# Design review: an antibody Fv against a VbhA domain protein

The binder covers a largely helical surface of an antitoxin VbhA domain-containing protein from Alphaproteobacteria. Leucines and alanines lie between asparagines on this face, which runs into a loop bearing methionine, isoleucine and glutamate.

Target: MPKSVYDRGLLKPADIAKLQRVFDEACRRREASPDSAEAREIALNLLALHNAGMIEEDMLMEAVGFRRLEPKSA

Starting Fv: VH: QVQLQQSGPELVRPGASVKISCKASGYDFTEYLMNWVKQRPGQGLEWIGWILTASGNTKYNEKFKGKATLTVDKSSSTAFMQLSSLTSEDSAVYFCATQSLEGIDYWGQGTTVTVSS VL: DIVMTQAAFSNPVTLGTSASISCRSSKSLLSSSGDSLLYWYLQRPGQSPQLLIYRASNRASGVPDRFSGSGSGTDFALRISRVEAEDVGVYYCGQTLQLPLTFGTGTKLELK

The two are predicted to dock like this:
Amino acid sequence: MPKSVYDRGLLKPADIAKLQRVFDEACRRREASPDSAEAREIALNLLALHNAGMIEEDMLMEAVGFRRLEPKSA
Amino acid sequence: QVQLQQSGPELVRPGASVKISCKASGYDFTEYLMNWVKQRPGQGLEWIGWILTASGNTKYNEKFKGKATLTVDKSSSTAFMQLSSLTSEDSAVYFCATQSLEGIDYWGQGTTVTVSS
Amino acid sequence: DIVMTQAAFSNPVTLGTSASISCRSSKSLLSSSGDSLLYWYLQRPGQSPQLLIYRASNRASGVPDRFSGSGSGTDFALRISRVEAEDVGVYYCGQTLQLPLTFGTGTKLELK
Repeated sequence: MPKSVYDRGLLKPADIAKLQRVFDEACRRREASPDSAEAREIALNLLALHNAGMIEEDMLMEAVGFRRLEPKSA
Repeated sequence: QVQLQQSGPELVRPGASVKISCKASGYDFTEYLMNWVKQRPGQGLEWIGWILTASGNTKYNEKFKGKATLTVDKSSSTAFMQLSSLTSEDSAVYFCATQSLEGIDYWGQGTTVTVSS
Repeated sequence: DIVMTQAAFSNPVTLGTSASISCRSSKSLLSSSGDSLLYWYLQRPGQSPQLLIYRASNRASGVPDRFSGSGSGTDFALRISRVEAEDVGVYYCGQTLQLPLTFGTGTKLELK
């Protein structure tokens, strides 16, 4: 997770741990480096979802955890 | 401070489309999703959908799929909702709204859409 | 869809007395973290809705301590001690446990 998410000051440790688990798994599925622009977008989306009260780990994962699929050959 | 400023009232004919804007200021637009909510007199509040402002990803209430389209322009910190194929059932006040971690919420002032025959 | 049920009107109240508004959900709103994902809003006449209570019992920033939320699972209440004139309006409960997000139909608080 980008440091700026932690620096919001009001996330409980359990919330941070959950967001971190979803972030790490989403980055793995999308093959995104943790310091990439795509990873930053995942972190922002997770914060936005959590702020809006959508805090279930499965729900968060469904919203940001795309699986990379190989394109079919034309 | 934090403000969500919505576009002004719309008087439109059945079958037309409208696009409502919601300009955010005073906070980092990409860190909060934007909800859209419909309110008809006597009907209370209905959630239309949300848009993740960083990515543009959306979720819609099934009731509003095909009716509402949510978009954002990150460079202007503005969210948009387009309503299509308008009928009298679409006459309502529409709100944009967002919420922070501290349970602070922000709502636009509302945009009244009146569909007249 | 989770149905949120509220009575349309509260009993009229006298300034300075307490009021209680009920909300019932068709499904438990208890999350895996132990929070009940129930929210209370007030819409004063001519204004946009304002969050009062998040996650059943937590006051939103700037909300006076005379507002308190209670309950868990499916049955929730908002209590307003020492009702003031500015508390007049329609109170909505809402849930964020699952999509679509849903609101109660609103309870109008009236004086007298």

All structures and binding outcomes here are computed predictions, with no measurements behind them. Binder residues are marked HC (heavy chain) or LC (light chain), and unmarked residues belong to the target. Numbering is sequential along each chain.

At the start, HC L33, HC W50 and HC L52 converge on L49, HC L101 reaches N51, and LC S32 hydrogen-bonds to E56. Each design is made from the template, the best design so far, and its mutations carry forward only if it replaces that template.

## 1. HC L52N/N57F and LC S31I/Y39T

HC L52 rests against N45 and L49. The other contacts are marginal: HC N57 with A63, LC S31 with I55 and E56, and LC Y39 with G53. In this model, the mutations appear to leave the binder far worse at binding the target. No reliable bound structure emerges. A polar asparagine may suit L49 poorly, though any of the four changes could contribute.

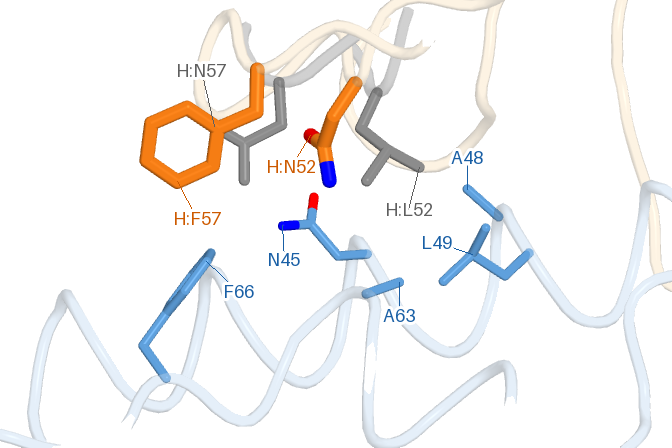
HC L52N/N57F overlaid on the template's pose near N45, L49 and A63, with old side chains gray, new ones orange and target residues blue. Each close-up shows one of several predicted models, with close polar atoms joined by dashes; the discussion ignores those that don't recur across predictions.

## 2. HC E31Y/L52Q and LC D35W/L97M

HC E31 forms a salt bridge with R8 and touches L44, while HC L52 covers N45 and L49. LC D35 grazes I55, and LC L97 grazes E56 and M59. After these mutations, the binder is predicted to bind far more loosely. Its placement is uncertain, but a polar amide beside L49 is again a suspect.

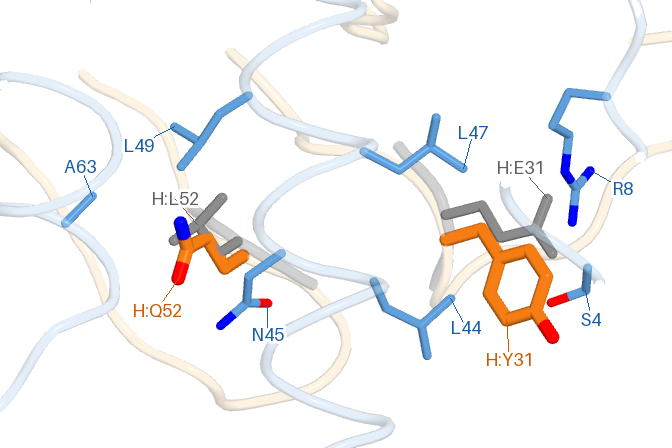
HC E31Y/L52Q overlaid on the template's pose near R8, L44, N45 and L49.

## 3. HC S55T and LC S31A/L37M/L99F

HC S55 touches E41 and hydrogen-bonds to N45. LC S31 skims I55 and E56, LC L37 meets I55, and LC L99 meets M59. As a variant of the template, this design is a stronger predicted binder and becomes the new template.

HC T55 keeps the hydrogen bond and now nestles against E41, L44 and N45, while LC F99 spans M59, E62 and A63. LC A31 and LC M37 keep their predecessors' partners. The binder shifts, bringing HC K59 to E62 and HC Q99 to the A52 backbone, but drawing HC L33 off A48 and L49. The added methyl group and aromatic ring plausibly cover the helices better, although neither is tested alone.

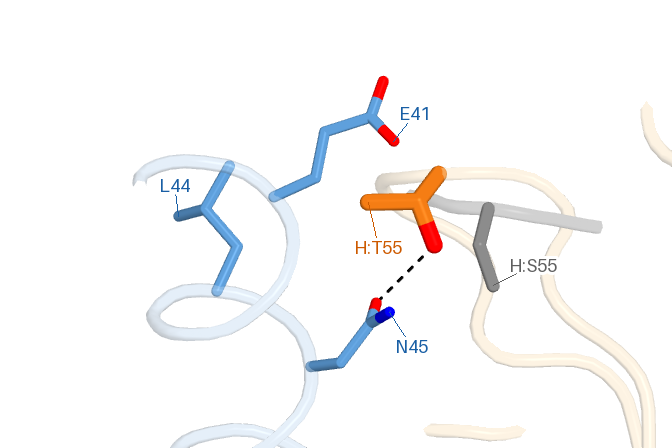
HC S55T beside E41, L44 and N45.

## 4. HC L52Y/L101S and LC L97I/Q98M

HC L52 contacts N45 and L49, and HC L101 lies against N51, their backbones hydrogen-bonded. LC L97 touches E56, and LC Q98 brushes M59. Computationally, this design binds very unfavorably compared with the template. With no dependable complex to inspect, the cause stays open, though tyrosine may be too bulky for the space HC L52 fills.

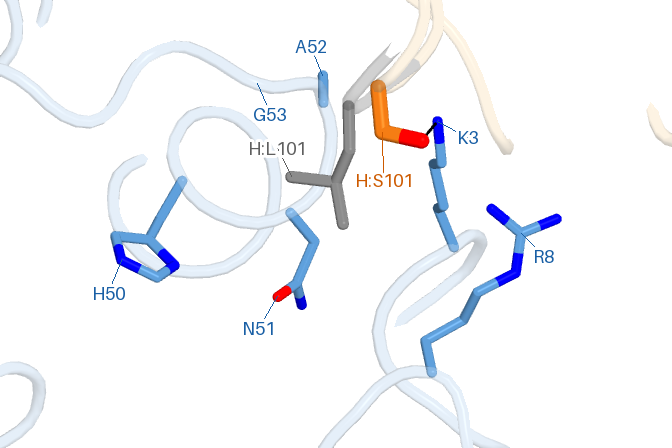
HC L101S near H50, N51 and A52.

## 5. HC L33V/L101F

HC L33 sits on A52, and HC L101 on neighboring N51. With these mutations, the binder is expected to grip the target worse. HC V33 only just reaches A48 and A52, and HC F101 keeps the backbone hydrogen bond but loses the packing against N51. Valine seems too short, and the ring appears to offer nothing in return.

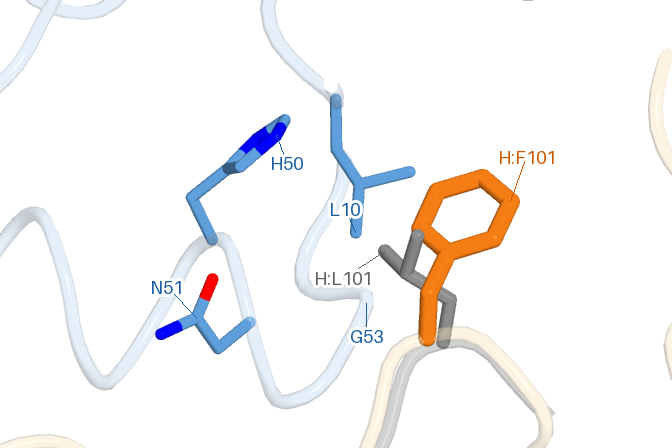
HC L101F near L10, H50 and N51.

## 6. HC T30L/E31D/L33A and LC A31P

HC T30 has no stable partner, the HC E31 backbone bonds to N51, and HC L33 covers A52. LC A31 skims I55 and E56. In this model, the mutations appear to leave the binder much worse at binding. No trustworthy pose results. Shortening HC L33 may uncover A52, and proline may distort the first LC loop.

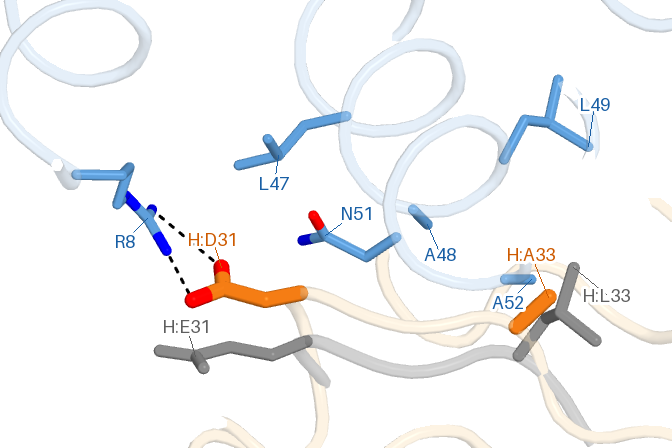
HC E31D/L33A near R8, A48, N51 and A52.

## 7. HC T55I/L101M

HC T55 fits against E41, L44 and N45, hydrogen-bonding to the last, while HC L101 holds N51. After these mutations, the modelled binder likely binds far more loosely. The new contacts cannot be assigned. Isoleucine keeps threonine's branching but lacks its hydroxyl, so a lost bond to N45 is a reasonable explanation.

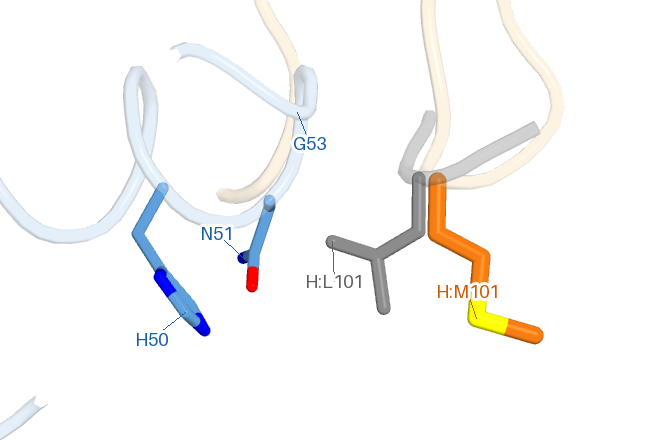
HC L101M overlaid on the template's pose near H50, N51 and G53.

## 8. HC A54L/L101S

HC A54 makes no lasting contact, whereas HC L101 has both packing and a backbone bond with N51. This variant is a stronger predicted binder than the template and replaces it.

HC L54 reaches Y6 and L44, and HC S101 lightly touches P2, K3, V5, L10 and N51. The pose shifts, giving up several N51 contacts and engaging the target's N-terminus: HC V2 and HC Y27 meet M1, and the HC E31 backbone bonds to S4. Leucine probably adds a hydrophobic foothold while serine makes room for this segment. HC L101S also appears in design 4, so it does not guarantee a gain.

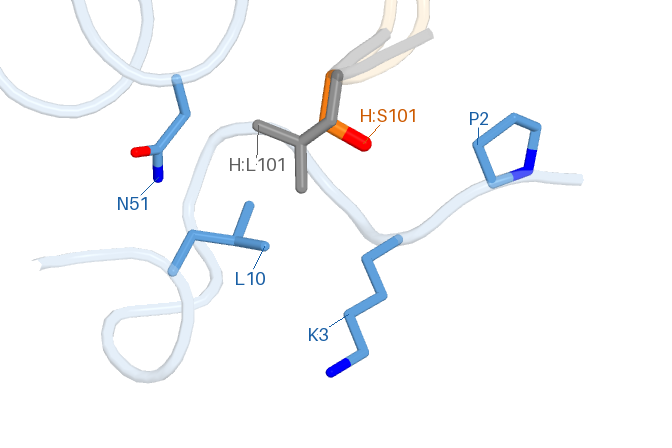
HC L101S near P2, K3, L10 and N51, with the old binder overlaid on the new pose.

## 9. HC N57F/S101L

HC N57 now leans on N45, and HC S101 lies loosely between the N-terminal residues and N51. Computationally, this design binds much less favorably than the template. The model settles on no clear complex. Restored leucine may crowd the N-terminus, and phenylalanine, also present in design 1, may be too large beside N45.

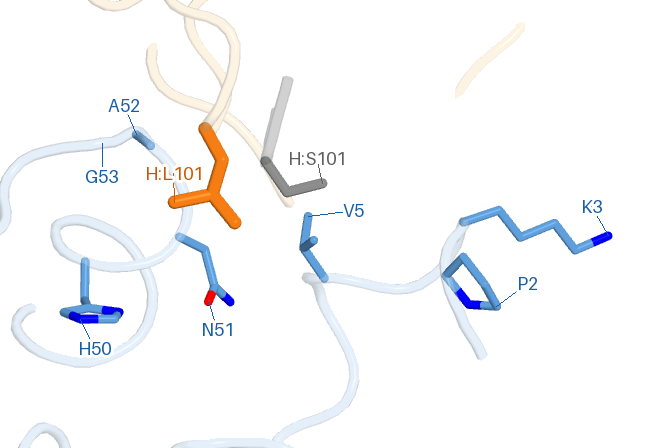
HC S101L near P2, K3, V5 and N51.

## 10. HC Y32V/T55H

HC Y32 contacts M1, K3 and S4 and bonds to the P2 backbone. HC T55 meets E41, L44 and N45. With these mutations, the predicted grip is far worse. HC V32 has no steady partner, HC H55 keeps E41 and L44 but loses N45, and other contacts with M1 and S4 disappear. Two separate anchors appear to weaken together.

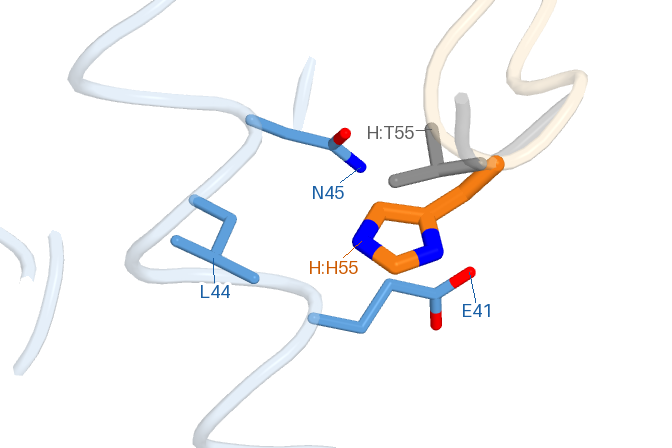
HC T55H beside E41, L44 and N45.

## 11. HC E31D/D105Q

HC E31 hydrogen-bonds to S4 and pairs backbones with V5, while HC D105 grazes P2. In this model, the pair appears to leave the binder far worse at binding. HC D31 merely brushes R8, HC Q105 holds nothing, and the shifted binder loses contacts with M1. Aspartate preserves the charge but may lack the reach to secure S4.

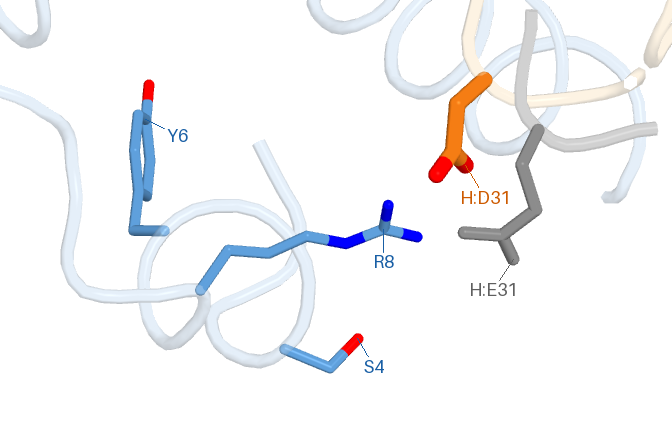
HC E31D near S4, Y6 and R8.

## 12. HC Y32F/L52Q/L54M/T55A

HC Y32 holds the N-terminus, HC L52 covers N45 and L49, HC L54 touches Y6 and L44, and HC T55 bonds to N45. After these mutations, binding is expected to be far looser. No convincing pose is found. Removing the hydroxyls that serve P2 and N45 could explain this, as could placing an amide by L49.

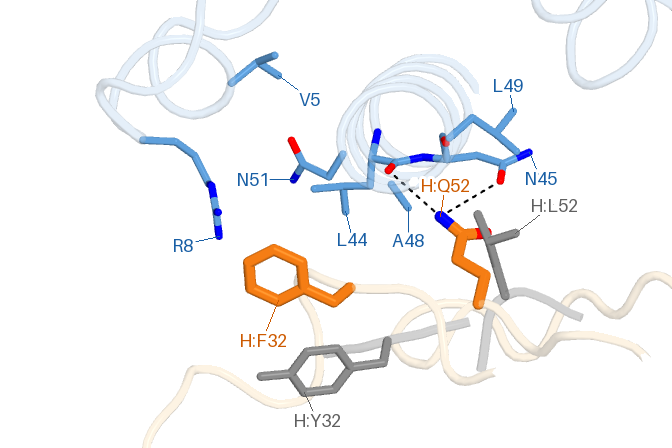
HC Y32F/L52Q near V5, N45, L49 and N51.

## 13. HC L33V and LC L97D

HC L33 bridges V5 and A52, and LC L97 lies against E56. As a variant of the template, this design is a much weaker predicted binder. Its bound geometry is unresolved. Aspartate may repel E56, and valine may fall short of A52, as in design 5.

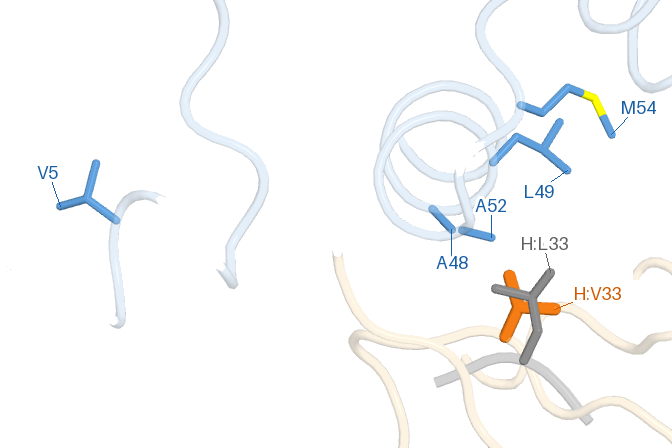
HC L33V near V5, A48 and A52.

## 14. HC T30Y/E102Y

HC T30 has only glancing contact with Y6, while HC E102 rests on P2. Computationally, the binder carrying both tyrosines binds very unfavorably compared with the template. Neither ring finds a stable partner, and the HC E31 backbone loses its bond to S4. The added bulk seems to loosen the N-terminal contacts without making new ones.

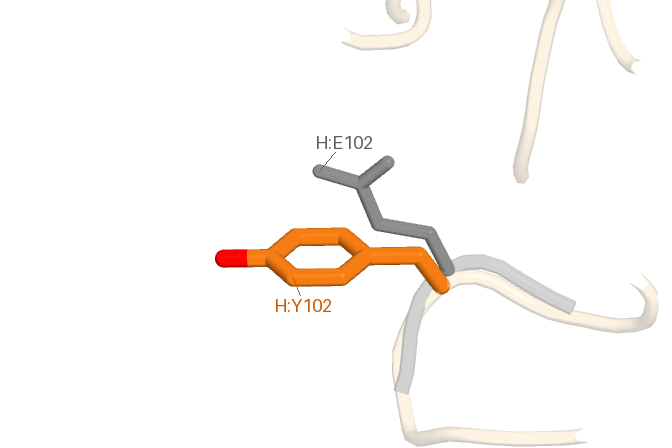
HC E102Y, with the old binder overlaid on the new pose and no target residue close enough to draw.

## 15. HC N57Y and LC S33K

HC N57 contacts N45, and LC S33 skims I55. With these mutations, the binder is predicted to grip the target far worse. Yet HC Y57 touches N45 and bonds to the A63 backbone, while LC K33 meets I55 and forms a salt bridge with D15. Losses elsewhere probably outweigh these gains: HC E31 loses a bond to S4, HC L33 leaves V5, and HC T55 no longer packs against N45.

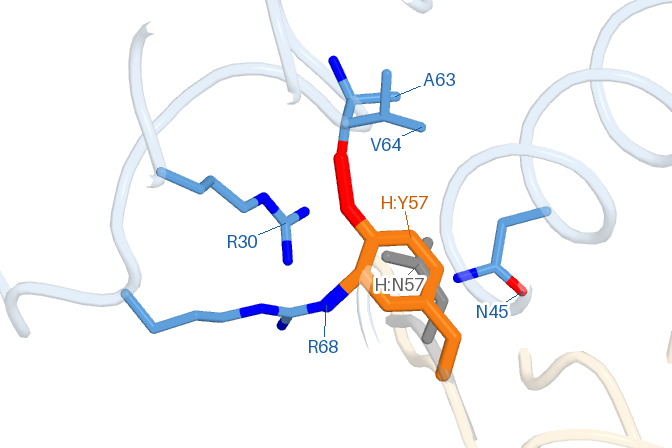
HC N57Y near N45, A63 and V64.

## 16. HC N57S and LC S33N

Again the starting contacts are HC N57 with N45 and, faintly, LC S33 with I55. In this model, the pair appears to leave the binder better at binding, and it becomes the template. HC S57 eases away from N45, while LC N33 settles against I55. Closer contact with I55, less crowding near N45, or both may account for the gain.

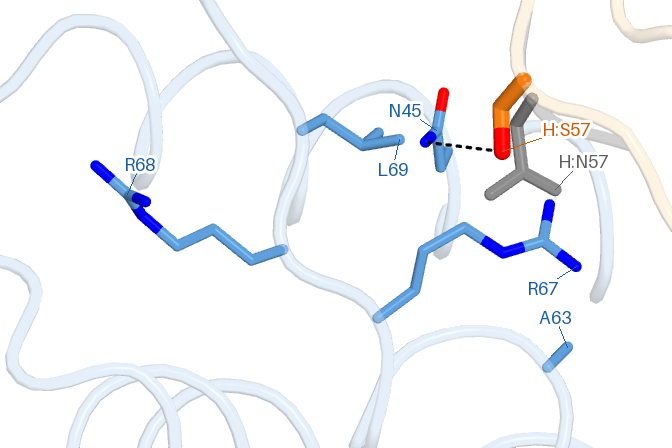
HC N57S near N45, A63 and R68.

## 17. HC T53P/E102P

HC T53 has no regular target contact, and HC E102 rests on P2. After these mutations, the modelled binder likely binds more loosely. HC P53 remains unengaged, and HC P102 only brushes N51. The pose shifts, gaining contacts with A48, L49 and A63 but losing some with M1 and S4. The prolines may reshape the loops at the expense of the target's N-terminus.

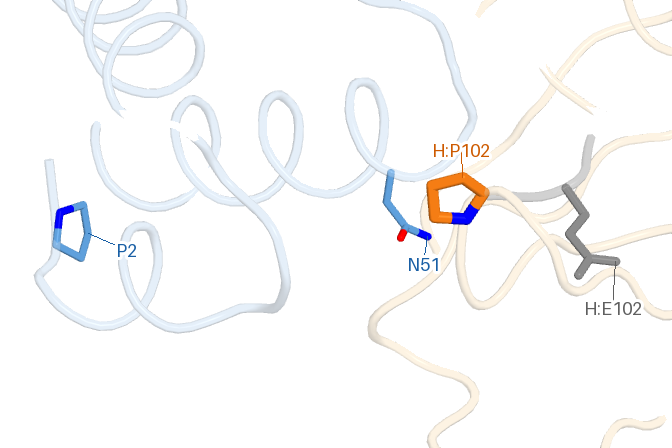
HC E102P near P2 and N51.

## What this target wants from a binder

Design 16 is the best overall, with predicted binding far better than the starting Fv's. It carries HC A54L/S55T/N57S/L101S and LC S31A/S33N/L37M/L99F.

Final Fv: VH: QVQLQQSGPELVRPGASVKISCKASGYDFTEYLMNWVKQRPGQGLEWIGWILTLTGSTKYNEKFKGKATLTVDKSSSTAFMQLSSLTSEDSAVYFCATQSSEGIDYWGQGTTVTVSS VL: DIVMTQAAFSNPVTLGTSASISCRSSKSLLASNGDSMLYWYLQRPGQSPQLLIYRASNRASGVPDRFSGSGSGTDFALRISRVEAEDVGVYYCGQTLQFPLTFGTGTKLELK

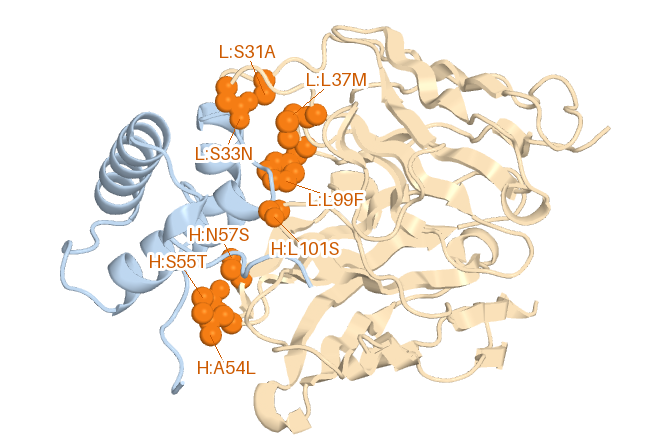
The final complex, with the target pale blue, the binder pale orange and side chains that differ from the start as orange spheres.

The predictions favor a binder that holds three adjoining surfaces, although every design changes several residues, so individual preferences remain inferences. On the central helix, they favor hydrophobic cover for L49 and A52 from HC L33, HC W50 and HC L52, with a small hydroxyl-bearing residue at HC 55 for N45. HC Q99 adds a bond to the A52 backbone.

At the N-terminus, they favor glutamate at HC 31 for S4, tyrosine at HC 32 and glutamate at HC 102 for P2, and leucine at HC 54 for Y6, accompanied by a small serine at HC 101. Across M54 to A63, they favor LC F99 as an aromatic cover, LC N33 and LC M37 against I55, LC S32 bonded to E56, and HC K59 paired with E62.

The predictions argue against shortening HC 31 or HC 33, polar replacements at HC 52, removing the HC 55 hydroxyl, aromatic rings at HC 57, and an acid facing E56. They also disfavor new contacts that come at the cost of the hold on the N-terminus.